Substitutions in a nanobody directed at a DUF2188 domain-containing protein

The target, a DUF2188 domain-containing protein from Sphingomonadaceae (possibly a single domain of it), has the sequence: MVEIIPFRPAALRSAGHRVDVHDFVRIWVVVVWRGRAVLSQREFPEREDAVTYAQQRACELECSLIHHPTCAGGGSH

The starting binder, a 120-residue nanobody, has the sequence: QVQLQESGGGLVQAGGSLRLSCAASGSILEDSIVDWDRQAPGKQRELVATILPLGRAIYADSVKGRFTISRDNAKNTVYLQMNSLKPEDTAVYYCNARRYDDDDRYEHYWGQGTQVTVSS

Folding the sequences together gives this model.
């Protein structure tokens, strides 16, 4: 839930980076964004490996880590 | 507001081919993760294929080797080439796009769907 303008430490604003974990059912993709640009993307067959990698990248870049829900099949109408 | 429009659906015999198109009204697709989903009657929506901003494609096991997703940034369009179609591919196919905008907001764009019917 990211509907509130949060109070964020200055370090989170320094680079404008975000690290996202995207779930494509049987493959997880870690995407590093800066603004609209994708700087890198890396695929993992296991969720835990993707999350571990994403956490390390977010730490290195001093930025937020965002987990996205599973693509398609998330529910009913 | 940017909108997505799917096209290219229709009725086709098993073994045939169709190419679906997903066109955006604004220049958003090259910065987007673009998914094709499908939903058959009485079933949950399922992922078919995804193209990532840097060009990598991801496919559901059921369509791997038969379907190809591609992006043409000059035409602001993403395609799904569907070959060797089977009756089980019958569904409404939806295009979705997701990206960050210039204000660091995560945006999700939806199409209305296009029907694909594969007869045996």
């Amino acid at each position: 839930m990211v509907e509130i303008i949060p109070f964020r430490p200055a370090a989170l604003r320094s680079a404008g980076h975000r690290v996202d974990v995207h779930d494509f059912v049987r493959i997880w993709v870690v995407v590093v964004w800066r603004g609209r640009a994708v700087l890198s993307q890396r695929e993992f067959p296991e969720r835990e490996d993707a999350v571990t990698y994403a956490q390390q990248r977010a730490c290195e870049l001093e930025c937020s880590l965002i987990h996205h829900p599973t693509c398609a099949g998330g529910g009913s109408h | 507001q940017v909108q997505l429009q799917e096209s290219g659906g229709g009725l086709v015999q098993a073994g045939g081919s169709l190419r679906l198109s997903c066109a955006a009204s604004g220049s958003i697709l090259e910065d987007s993760i673009v998914d094709w989903d499908r939903q058959a009657p009485g079933k949950q929506r399922e992922l078919v294929a995804t193209i990532l901003p840097l060009g990598r494609a991801i496919y559901a096991d059921s369509v791997k080797g038969r379907f190809t997703i591609s992006r043409d940034n000059a035409k602001n369009t993403v395609y799904l080439q569907m070959n060797s179609l089977k009756p089980e591919d019958t569904a409404v196919y939806y295009c979705n796009a997701r990206r960050y905008d210039d204000d660091d907001r995560y945006e999700h764009y939806w199409g209305q769907g296009t029907q694909v019917t594969v007869s045996s």

The site lies on the target's strands and adjoining loops. It offers hydrophobic side chains (Phe24, Ile27, Val29, Val31, Trp33, Val38), histidines (His22, His68) and charges (Arg18, Asp20, Arg26, Arg36, Glu43). In the starting complex, the nanobody's CDR2 covers target Phe24, Val38 and Gln41, its CDR1 reaches His22 and Arg36, and its CDR3 lies over Arg18, Asp20, Trp33 and His68. Residues are numbered sequentially along each chain, not by an antibody scheme.

All structures and binding outcomes here are computational estimates, and none has been measured. Each trial modifies the best design so far, the incumbent, and is compared with it.

1. D31N, in CDR1, is predicted to stabilize the complex. Binder Asp31 forms a salt bridge with target Arg36, whereas the neutral Asn only brushes Trp33, Arg36 and Val38. Elsewhere, binder Arg99 gains contact with target Trp33, and binder Asp37 leaves target Ala72. The contacts do not readily explain the gain, though an amide may be easier than a carboxylate to shelter beside hydrophobic residues. The substitution is carried forward.

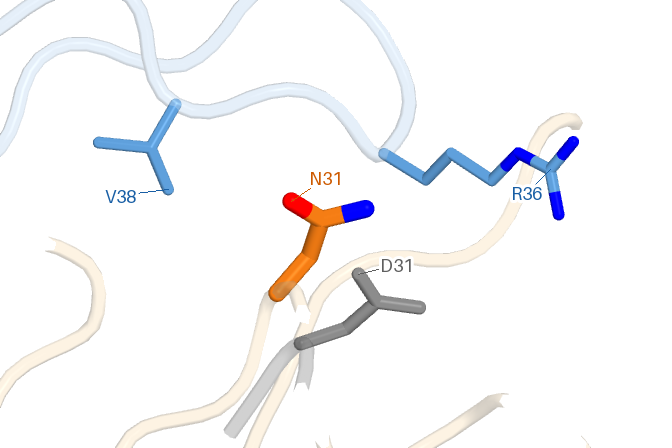
D31N beside target Arg36 and Val38, with the old side chain in gray, the new one in orange and target residues in blue. Throughout, dashed lines are the polar contacts of just the one model drawn; only those that persist from model to model count as bonds in the text.

2. Y106H, in CDR3, is expected to hurt. Binder Tyr106 rests against target His68, but with His in its place the complex cannot be modelled with confidence. The smaller, more polar ring may cover this surface less well. The incumbent keeps Tyr106.

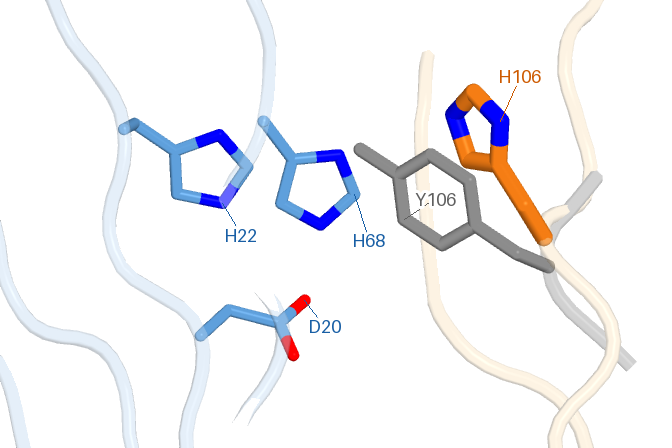
Y106H laid onto the earlier design's pose, with target Asp20, His22 and His68.

3. L52R, in CDR2, is predicted to destabilize the complex severely. Binder Leu52 nestles among target Phe24, Val29, Gln41 and Glu43, and the variant has no reliable binding pose. Although Glu43 offers an opposite charge, a long, charged side chain probably fits poorly against Phe24 and Val29. Leu52 stays.

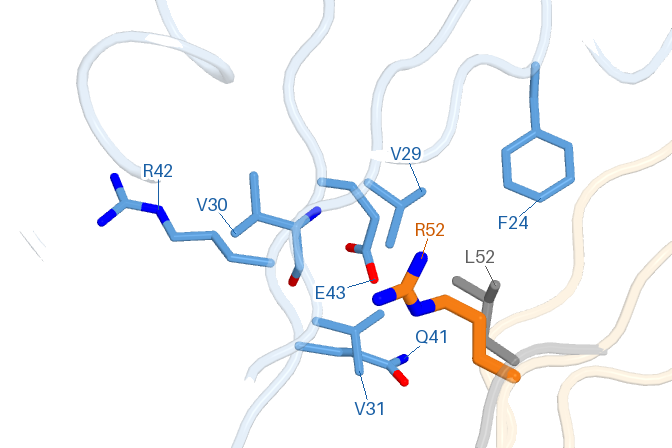
L52R laid onto the earlier design's pose, among target residues including Phe24, Val29, Gln41 and Glu43.

4. With P53A, also in CDR2, the expected effect is to hurt binding. Both Pro and Ala contact target Val38, so no lost partner accounts for the result. Proline restricts the backbone and may hold the loop in a shape that suits the target. It is retained.

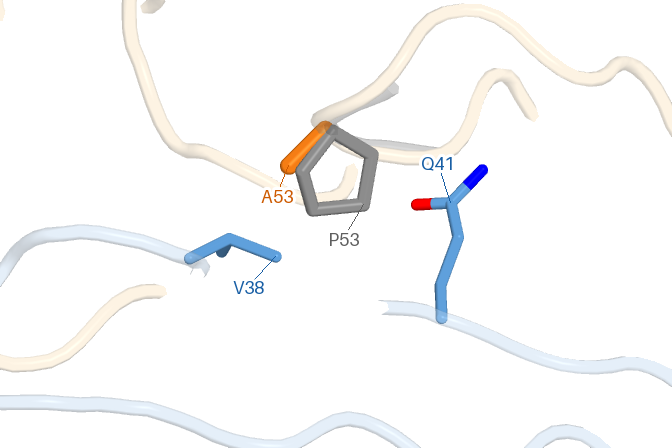
P53A with target Val38 and Gln41.

5. D102E, in CDR3, is expected to help. Like the Asp it replaces, binder Glu102 lies against target Arg36 and forms a salt bridge with it. The contacts are unchanged, but the extra methylene may let the charges meet with less strain. This variant becomes the incumbent.

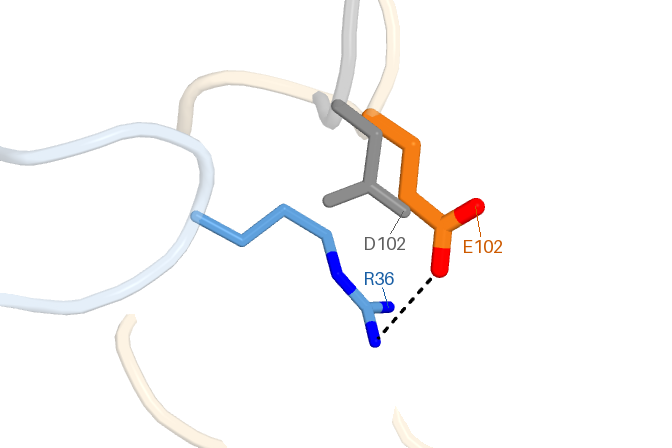
D102E with target Arg36.

6. D101M, one position earlier in CDR3, is predicted to destabilize the complex greatly. Binder Asp101 only grazes target Arg36, and Met makes fuller contact with it. However, binder Tyr100 loses its packing and hydrogen bond with target Asp20, and binder Leu54 leaves target Ser40. New contacts, from binder Tyr100 to target His17 and binder Tyr106 to target Arg18, suggest that CDR3 has shifted. The substitution is discarded.

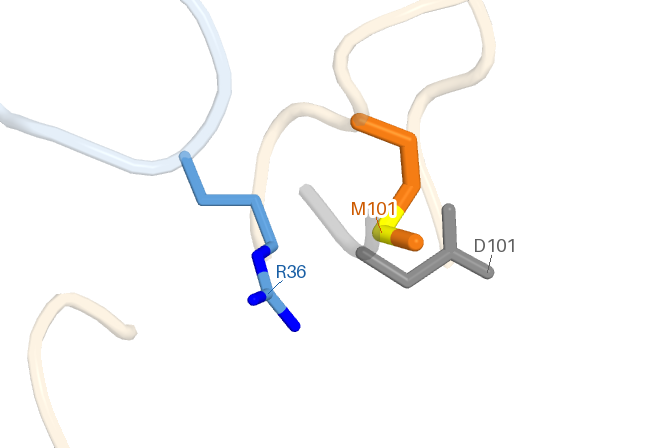
D101M with target Arg36.

7. L52R+L54M, a pair in CDR2, is expected to hurt badly. In the incumbent, binder Leu52 contacts target Phe24, Val29 and Gln41, while binder Leu54 lies along target Val38, Ser40 and Gln41, making a backbone hydrogen bond to the last. The variant yields no trustworthy pose. L52R alone is similarly damaging in trial 3, so little can be learned about Met54. Both leucines remain.

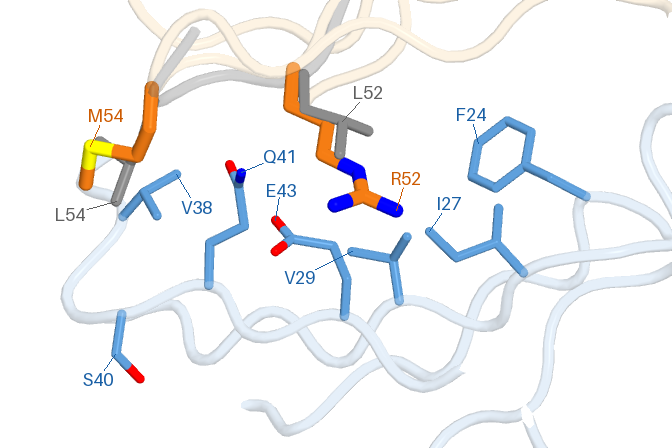
L52R+L54M laid onto the earlier design's pose, with target residues including Phe24, Val29, Val38 and Gln41.

8. I33F+Y106F, spanning CDR1 and CDR3, is predicted to stabilize the complex. In the incumbent, binder Ile33 contacts only target His22, whereas Phe33 also reaches Phe24 and Val31. Binder Phe106 keeps the contact with target His68 and adds His22 and Trp33. Binder Asn31 settles against target Val38 and binder Tyr100 against target Arg36, while binder Arg99 leaves target Trp33. Nonpolar rings plausibly suit this aromatic-rich surface, but neither substitution can be credited separately. Both are carried forward.

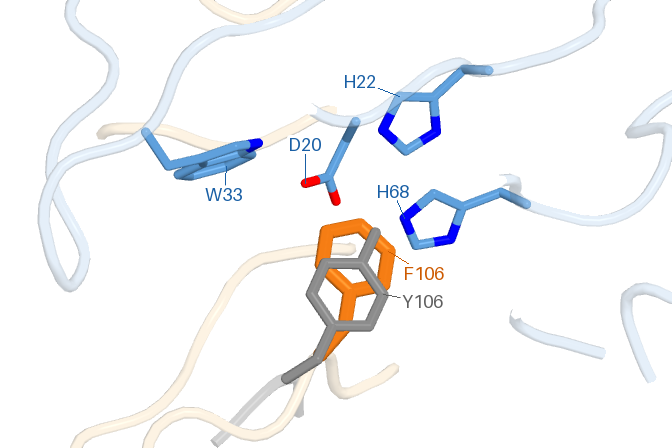
Y106F with target Asp20, His22, Trp33 and His68.

9. D101M, now made in the new incumbent, is again predicted to destabilize the complex severely. Binder Asp101 still has only marginal contact with target Arg36, yet the Met variant cannot be placed confidently on the target. The result in two backgrounds suggests that the Asp matters through its charge or its effect on loop shape. It is kept.

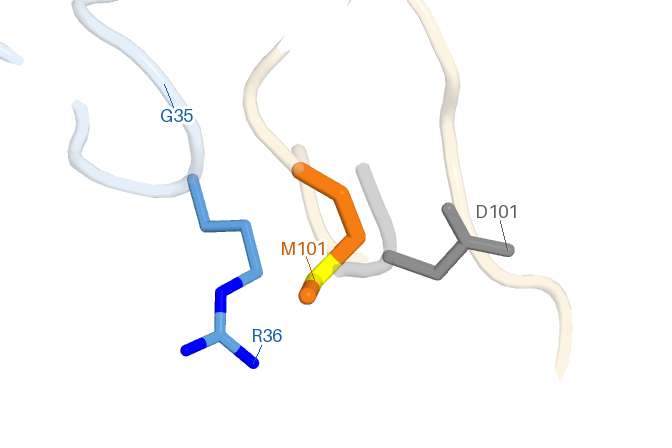
D101M laid onto the earlier design's pose, with target Gly35 and Arg36.

10. I58Y, in CDR2, is expected to hurt a great deal. Binder Ile58 sits against target Phe24 and Ile27, and no dependable pose is found with Tyr. The larger ring and its hydroxyl may not fit a hydrophobic contact that a compact aliphatic side chain already fills. The incumbent stands.

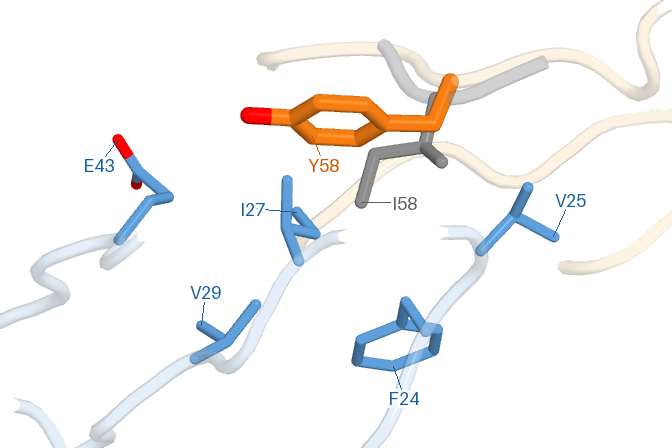
I58Y laid onto the earlier design's pose, with target residues including Phe24, Ile27 and Val29.

11. D101A, in CDR3, is predicted to destabilize the complex, though less than Met does. Ala, like Asp, scarcely reaches target Arg36, but the neighbouring binder Tyr100 loses its contact with that residue. Since a small and a large neutral side chain both fare worse, the carboxylate itself probably contributes, perhaps by offsetting nearby positive charge. Asp101 stays.

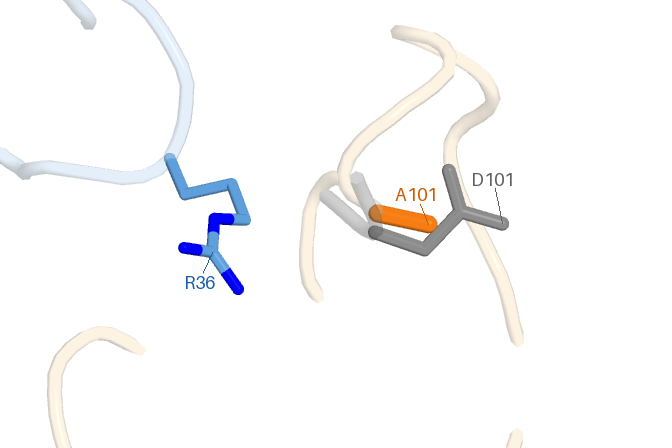
D101A with target Arg36.

12. G55L, in CDR2, is predicted to leave stability essentially unchanged. Binder Gly55 lightly touches target Gln41, and Leu finds no consistent partner, presumably pointing away from the site. The salt bridge between binder Asp104 and target Arg18 also disappears, without evident net cost. The substitution is not adopted.

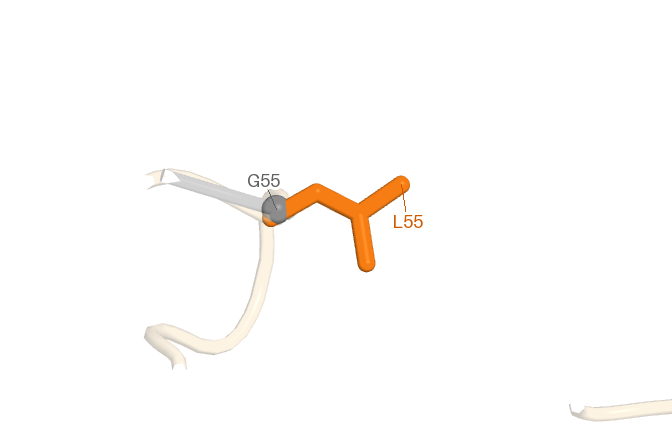
G55L, with no target residue close enough to be drawn.

13. D104L, in CDR3, is expected to help. Binder Asp104 lies against target Arg18 and forms a salt bridge with it, while Leu gives up both interactions and rests on target Gly35. An exposed ion pair often contributes little because it competes with water, and covering the surface left open by a glycine may be worth more. This variant becomes the incumbent.

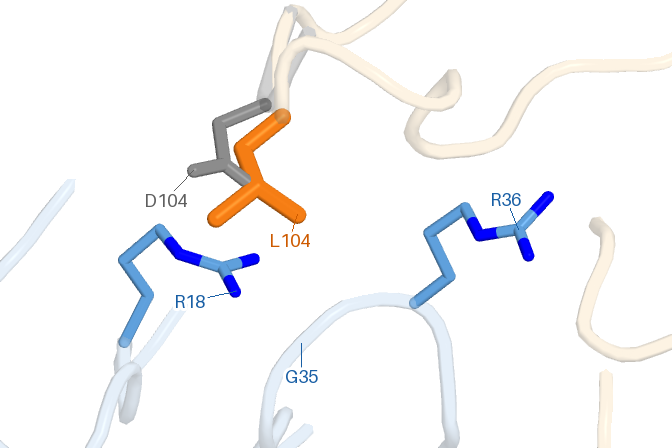
D104L with target Arg18, Gly35 and Arg36.

14. For R98I, near the start of CDR3, the prediction is a large destabilization. Binder Arg98 only skims target His22, Phe24 and Cys71, yet the Ile variant has no credible pose. Such light contacts do not explain the loss; a β-branched side chain may disturb the base of the loop. Arg98 is retained.

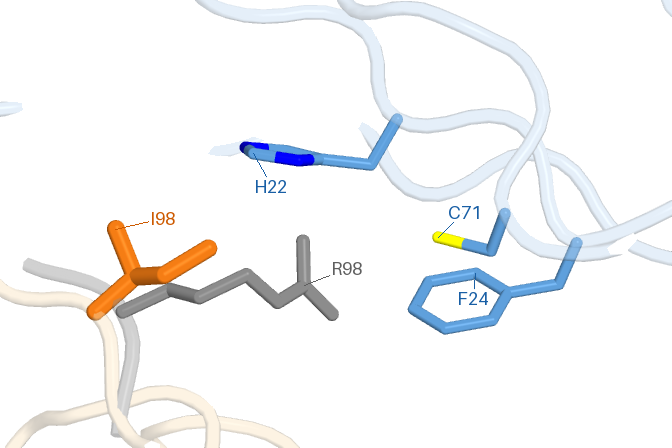
R98I laid onto the earlier design's pose, with target His22, Phe24 and Cys71.

15. R56A+L104I, in CDR2 and CDR3, is expected to hurt severely. Binder Arg56 lies against target Glu43 in a salt bridge, whereas Ala hardly reaches Gln41 or Glu43. Binder Ile104 trades target Gly35 for packing and a backbone hydrogen bond with Arg18. Binder Asn31 also loses its contact with target Ala37 and its hydrogen bond to the Val38 backbone, and binder Tyr100 loses its hydrogen bond to target Asp20. The damage is widespread and cannot be assigned to either substitution. Neither is kept.

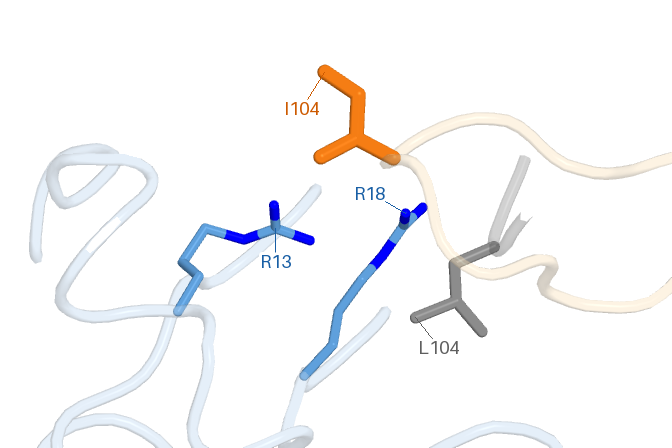
L104I with target Arg13 and Arg18, the old binder laid onto the new pose.

16. R98S+D101R, both in CDR3, is predicted to destabilize the complex. Binder Ser98 loses the light contacts of Arg98 and has no stable partner, binder Arg101 grazes target Arg36 much as Asp does, and binder Phe106 leaves target Trp33. A positive charge near Arg36 may be unfavourable, but the two effects cannot be separated. The loss is milder than with R98I or D101M, suggesting that those results depend partly on the side chain introduced. The incumbent is unchanged.

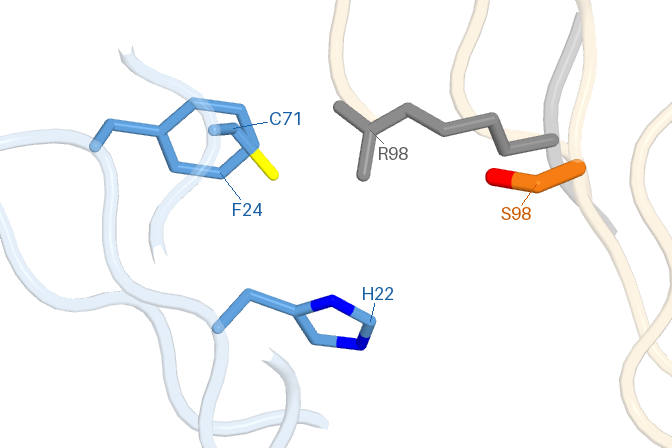
R98S with target His22, Phe24 and Cys71.

The best design overall is that of trial 13, which carries D31N+I33F+D102E+D104L+Y106F. It is predicted to form a far more stable complex than the starting binder, and its interface is modelled with confidence.

Its sequence is: QVQLQESGGGLVQAGGSLRLSCAASGSILENSFVDWDRQAPGKQRELVATILPLGRAIYADSVKGRFTISRDNAKNTVYLQMNSLKPEDTAVYYCNARRYDEDLRFEHYWGQGTQVTVSS

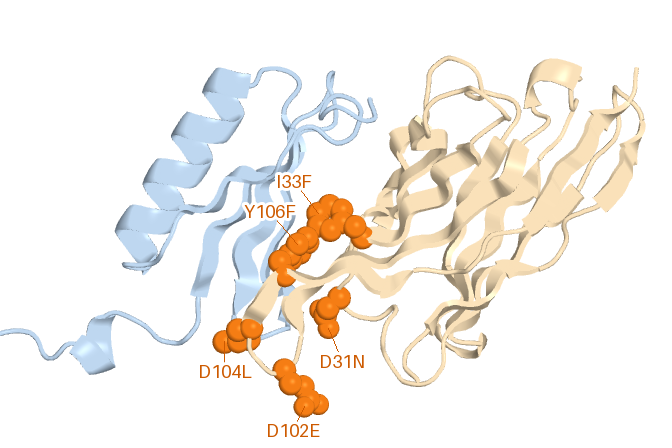
The final complex, with the target in pale blue, the binder in pale orange and side chains that differ from the start as orange spheres.

The predictions favor a binder that covers the target's hydrophobic and aromatic surface with well-fitted nonpolar side chains. In CDR2, Leu52 and Ile58 meet the patch around target Phe24, Pro53 and Leu54 lie on Val38, and the loop's backbone hydrogen-bonds to Gln41. Binder Phe33 and Phe106, favored as a pair, cover target His22, Phe24, Val31, Trp33 and His68. Binder Tyr100, never itself varied, spans target Arg18, Trp33 and Arg36 and hydrogen-bonds to Asp20.

Charge is favored selectively. The predictions prefer neutral Asn at binder position 31, which in the final model hydrogen-bonds to the backbone of target Val38, and Leu at 104, over target Gly35, although each replaces a salt bridge. They favor Asp at binder position 101 and Glu at 102, even though neither is among the final model's main contacts. They also support keeping binder Arg98 and, less certainly, the bridge from binder Arg56 to target Glu43. The binder substitutions to avoid are Arg at 52, Tyr at 58, Ile at 98 and Met at 101, all with large predicted losses, followed by Ala at 53 or 101 and His at 106.